Q: A phenylalanine on one strand of the target meets side chains from two binder helices. The target is a MazF family transcriptional regulator from Thermococcus: MSRRCEAPRGLRQWEVVLLEFPFSDSPKKKLRPVLVLSNSDFNRISNSVVVCQITSNLSSGFKEYNVFIEPGDVCLYGDAFMRPSLVKPYMVFSVSKREVRFKVGVLSEEKADEVKEKLKKLFD

The starting design is an 88-residue minibinder: DKGSEMFKEQFMKVLATDVARAKRPLTPEEILEKLKEIAIMFFESVFGGEPDNGLYEELKRELAKAKTLDEALDALVDVKKKVARMAQ

Computed backbone of the complex, before any changes:
Amino acid sequence: MSRRCEAPRGLRQWEVVLLEFPFSDSPKKKLRPVLVLSNSDFNRISNSVVVCQITSNLSSGFKEYNVFIEPGDVCLYGDAFMRPSLVKPYMVFSVSKREVRFKVGVLSEEKADEVKEKLKKLFD
Amino acid sequence: DKGSEMFKEQFMKVLATDVARAKRPLTPEEILEKLKEIAIMFFESVFGGEPDNGLYEELKRELAKAKTLDEALDALVDVKKKVARMAQ
């Protein structure tokens, strides 16, 4: 079991990536972590990718709908690392693949399943 | 090592994209400064809110000394490894 893995060439479902995206209150561009939700077939044919926000602010959002992740829940690419964070599946948006600047890693199967369950709960 | 090389390659890809998108050709000095800016953005985004003042200042100091892209990349890798060891 390795915490290191190789980044795939395209975008893979459940990857953690950094977007260069100006958000509403910032005059400065920032890199923001997001989780890729759209599957590989969609990612290959579309210019866009469907993602949800990730935040290191552990008090953010709605506890029952967040998914907590630690560095051990992510198979990290190379020397990448991340802090304990919350995946916010309800903060879903579409973004151009051109905005993806860095790849961090891919969620474990167990954490990807948790995200799926939160998404299902959201639409019940 | 292989992990550090993959990490550096990502920065070089991001840098190449920014250079290609520039409205005019950049000088070697401008390209180096742009890599330094990218390195700081990455450090702040992945490490969370306020980085450790000692490590953030160390990164800035080592980047200021860097005269080549390789030196800047090495400085980033060195600081990143120190931050990773401090994380739980």

How are changes to the binder judged?

A: Each design is compared with the running best, initially the starting sequence. All structures and outcomes here are computed predictions, not measurements.

Q: Does changing serine 45 to alanine and phenylalanine 47 to alanine strengthen the binder's hold on the target?

A: Yes, predicted binding strengthens, making this the running best. In helix 2, Ala45 keeps serine's contact with target Leu31 and adds Leu18. Phe47 only grazes target Arg83, whereas Ala47 hydrogen-bonds to it through the binder's backbone. Neither change can be credited alone.

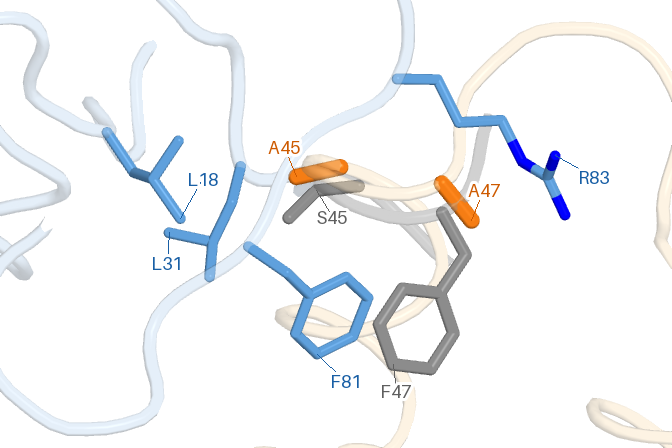
Serine 45 to alanine and phenylalanine 47 to alanine, with old side chains gray, new ones orange, and target Leu18, Leu31, Phe81 and Arg83 blue. In every panel, a dashed line is a polar contact in that particular model; some don't hold up in repeat predictions, and the text doesn't count them.

Q: Does valine 46 to isoleucine weaken binding?

A: No, predicted binding looks unaffected, and valine stays. This helix 2 position keeps target Phe81 and gains Met82, but loses Leu18 and a backbone hydrogen bond with Arg83.

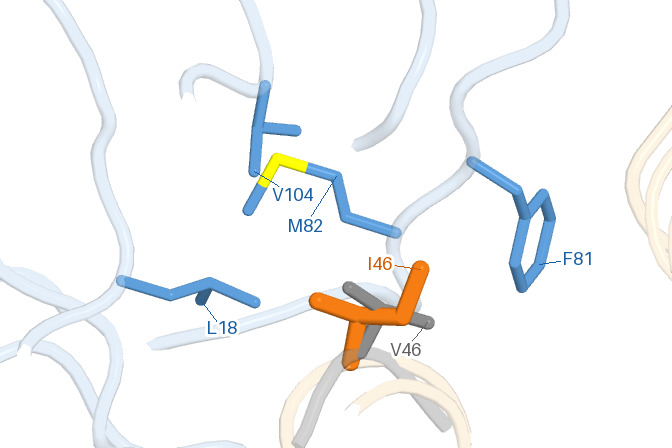
Valine 46 to isoleucine, with target Leu18, Phe81 and Met82.

Q: True or false: phenylalanine 11 to tyrosine makes a weaker binder.

A: True, it is predicted to be weaker. Either ring, projecting from helix 1, rests against target Phe102, that strand phenylalanine. The added hydroxyl may suit this nonpolar contact poorly.

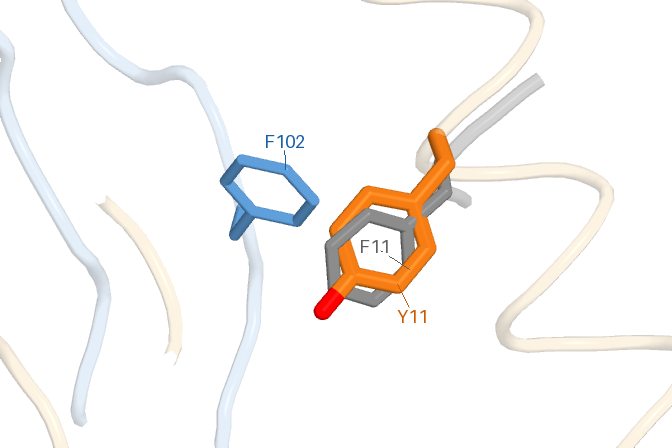
Phenylalanine 11 to tyrosine, beside target Phe102.

Q: Would alanine 45 to phenylalanine strengthen the grip?

A: No, the modelled grip weakens. The ring keeps target Leu18 but trades Leu31 for Pro33, and binder Gly3 and Ser4 lose hydrogen bonds to target Asp79. Bulk here may disturb how the binder sits.

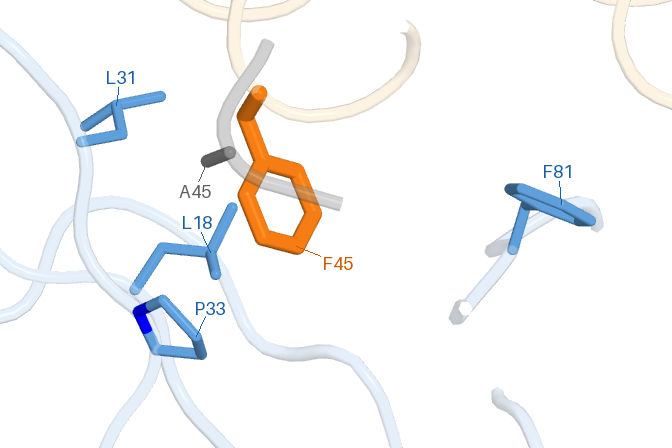
Alanine 45 to phenylalanine, with target Leu18, Leu31 and Pro33.

Q: Does phenylalanine 11 to methionine leave affinity intact?

A: No, predicted affinity drops. Methionine still touches target Phe102, but a flexible chain probably fits it less well than a flat, nonpolar ring.

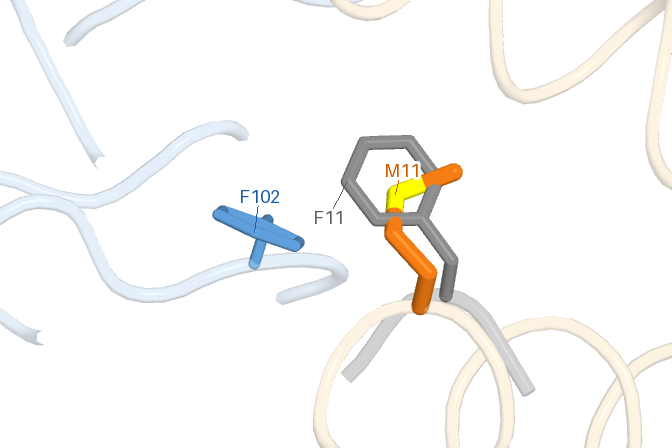
Phenylalanine 11 to methionine, beside target Phe102.

Q: Does aspartate 52 to tyrosine strengthen the binder's hold?

A: Yes, computed binding strengthens, and the change is kept. This loop residue exchanges a salt bridge with target Arg83 for contact with Phe81, while the backbone of binder Gly48 gains a hydrogen bond to Arg83. Ring-to-ring packing may outweigh the lost charge pair.

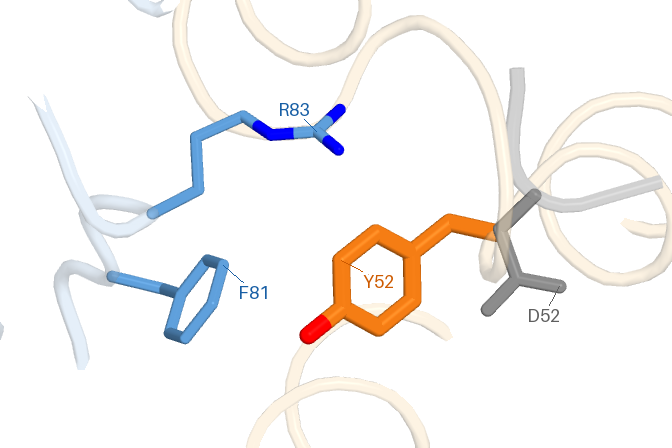
Aspartate 52 to tyrosine, with target Phe81 and Arg83.

Q: Does lysine 80 to methionine weaken binding?

A: No, predicted binding becomes far stronger, giving a new running best. In helix 4, methionine loses lysine's hydrogen bond to the backbone of target Asp79, still lies against Asp79 and Ala80, and adds Phe81. An uncharged, greasy chain plausibly suits that ring better. Binder Lys81 also gains a salt bridge with target Asp79.

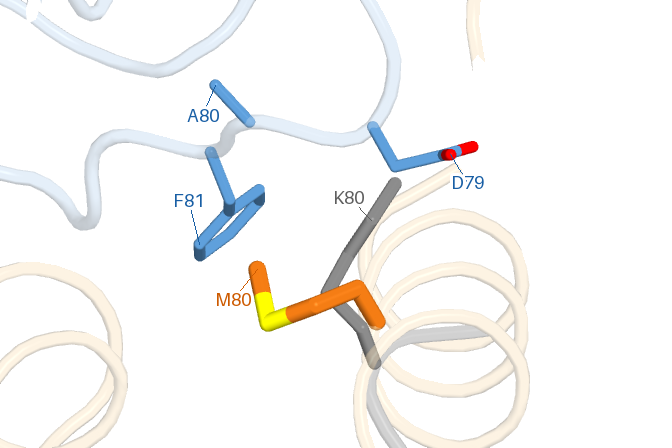
Lysine 80 to methionine, with target Asp79, Ala80 and Phe81.

Q: True or false: glutamine 10 to histidine plus phenylalanine 11 to asparagine makes a weaker binder.

A: True, it is predicted to be far weaker. In helix 1, position 10 moves its hydrogen bond from the backbone of target Lys103 to that of Arg101. Asn11 hardly reaches target Phe102, and the binder shifts on the target. Losing the ring probably matters, though the changes are not separated.

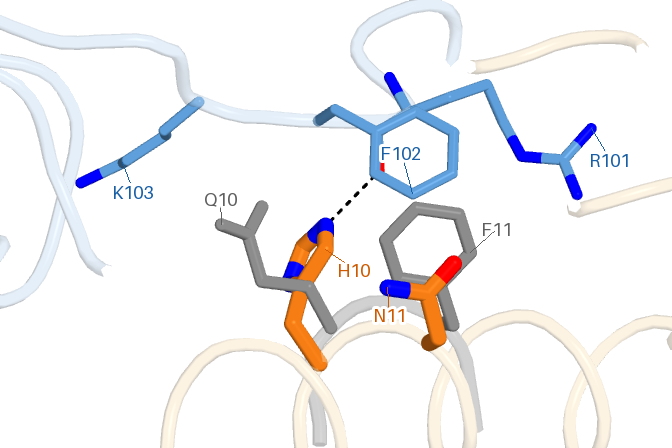
Glutamine 10 to histidine and phenylalanine 11 to asparagine, with target Arg101, Phe102 and Lys103.

Q: Would aspartate 18 to glutamate tighten the grip?

A: No, modelled binding stays roughly level, so aspartate remains. The longer helix 1 side chain swaps a salt bridge with target Arg101 for one with Lys29, and comes near the similarly charged Glu20. The exchange may roughly balance.

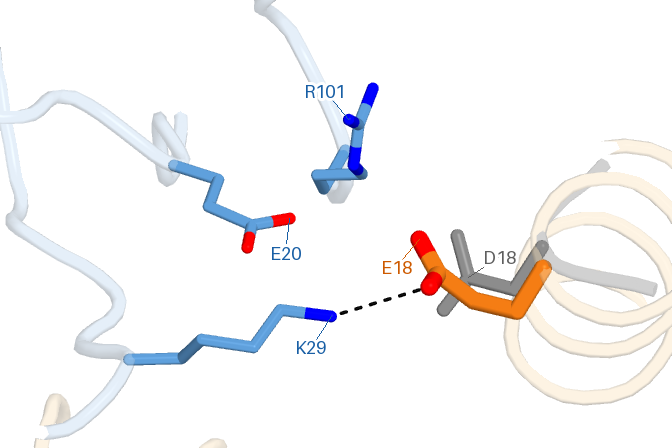
Aspartate 18 to glutamate, with target Glu20, Lys29 and Arg101.

Q: Does phenylalanine 7 to glutamine leave affinity intact?

A: Yes, predicted affinity is intact, and the running best stands. In helix 1, Phe7 lies against target Asp79 and Ala80. Glutamine still touches Asp79 and hydrogen-bonds to the backbone of both, perhaps compensating for the ring.

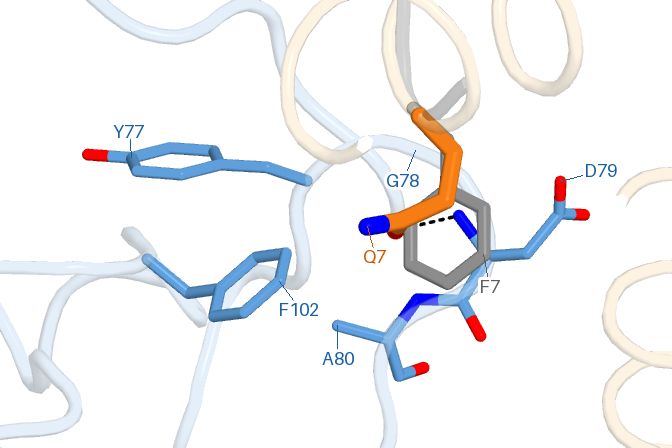
Phenylalanine 7 to glutamine, with target Asp79 and Ala80.

Q: With Tyr52 and Met80 now in the binder, does phenylalanine 11 to tyrosine strengthen its hold?

A: No, predicted binding again gets weaker. Tyrosine keeps the contact with target Phe102, while binder Met80 loses target Ala80. The repeat suggests that the hydroxyl itself is unwelcome.

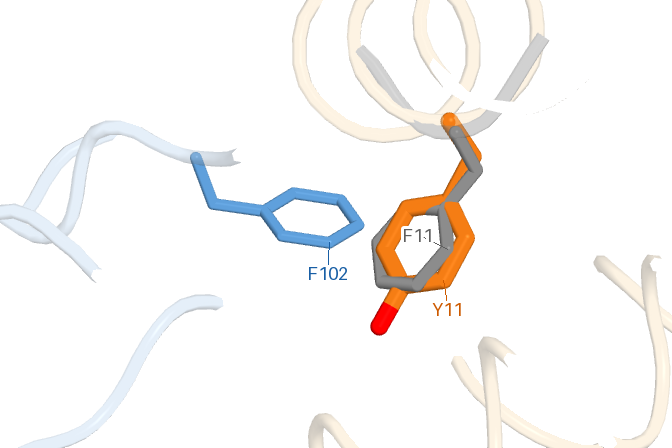
Phenylalanine 11 to tyrosine, next to target Phe102.

Q: Does serine 4 to lysine weaken binding?

A: No, computed binding looks unaffected, and serine stays. Its hydrogen bond from helix 1 to target Asp79 gives way to a glancing contact from lysine, so that bond seems dispensable here.

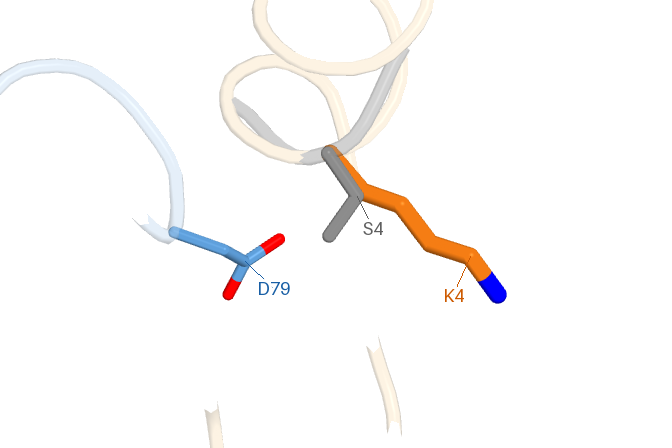
Serine 4 to lysine, beside target Asp79.

Q: True or false: valine 46 to leucine plus tyrosine 52 to phenylalanine makes a weaker binder.

A: False; predicted binding barely shifts, and neither change is kept. Leu46 retains target Leu18 and gains Val104, but loses Phe81 and the backbone bond with Arg83. Phe52 meets target Phe81 as tyrosine does, suggesting that the ring matters more than the hydroxyl.

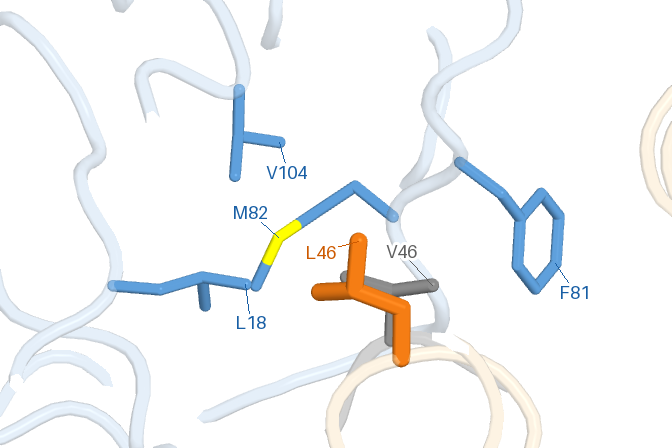
Valine 46 to leucine, with target Leu18, Phe81 and Val104.

Q: Would alanine 47 to leucine strengthen the grip?

A: No, the modelled grip stays about the same, so alanine remains. Either residue touches target Phe81, but with leucine, binder Val46 and Tyr52 lose that ring. The larger chain may simply displace its neighbors.

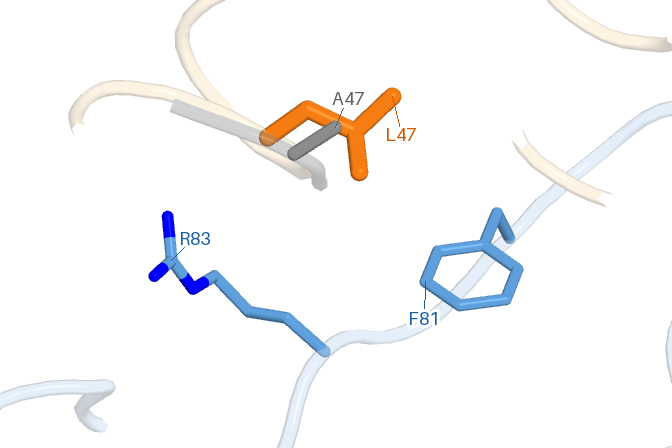
Alanine 47 to leucine, with target Phe81 and Arg83.

Q: Does phenylalanine 7 to arginine leave affinity intact?

A: No, predicted affinity drops sharply. Arginine gives up the packing against target Asp79 and Ala80 for hydrogen bonds to the backbone of Tyr77 and Lys103. Binder Phe42, Val46 and Lys81 also lose contacts along the target's Asp79 to Phe81 loop. Unlike glutamine, arginine seems to loosen the fit there.

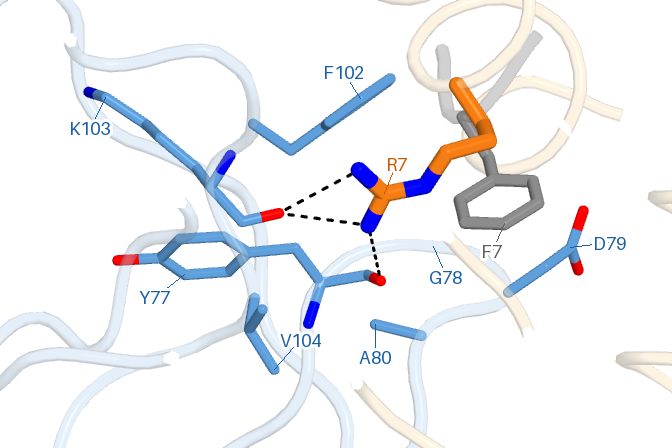
Phenylalanine 7 to arginine, with target Tyr77, Asp79, Ala80 and Lys103.

Q: Does valine 14 to arginine strengthen the binder's hold?

A: No, computed binding gets weaker. From helix 1, both residues touch target Arg101 and Phe102. Arginine adds a salt bridge with target Glu20 but puts positive charge beside Arg101, which may cost more than the bridge returns.

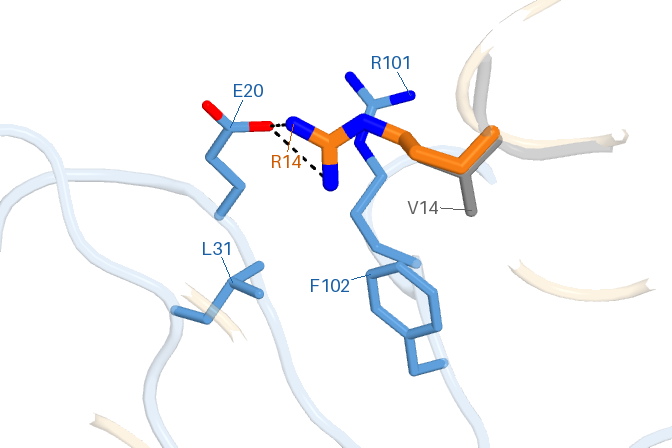
Valine 14 to arginine, with target Glu20, Arg101 and Phe102.

Q: Which design is best overall?

A: It combines serine 45 to alanine, phenylalanine 47 to alanine, aspartate 52 to tyrosine and lysine 80 to methionine. Its predicted binding is far better than the start's, and its interface is modelled with confidence: DKGSEMFKEQFMKVLATDVARAKRPLTPEEILEKLKEIAIMFFEAVAGGEPYNGLYEELKRELAKAKTLDEALDALVDVMKKVARMAQ

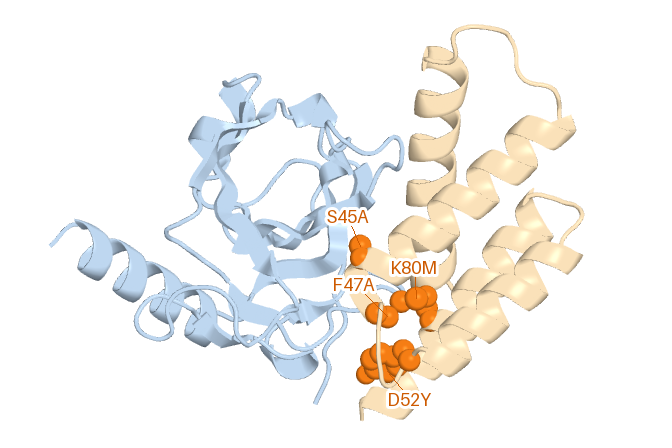
The whole final complex, with the target pale blue, the binder pale orange and side chains that differ from the start as orange spheres.

Q: What does this target want from a binder?

A: The predictions favor nonpolar packing around two target phenylalanines. Target Phe102 is met by binder Gln10, Phe11, Val14, Ile38 and Phe42. Phenylalanine is preferred at position 11 over tyrosine or methionine, and valine at 14 over arginine. Target Phe81 is surrounded by binder Val46, Ala47, Tyr52, Met80, Val83 and Ala87, with an aromatic ring favored at 52 and methionine at 80.

A small side chain at binder position 45 suits target Leu18 and Leu31, and the binder's backbone around the end of helix 2 supplies hydrogen bonds to target Arg83. Binder position 7 accepts phenylalanine or glutamine against target Asp79 and Ala80, while positions 4, 18, 46 and 47 show some tolerance.

The predictions argue against arginine at 7 or 14, a bulky ring at 45, and histidine at 10 paired with asparagine at 11.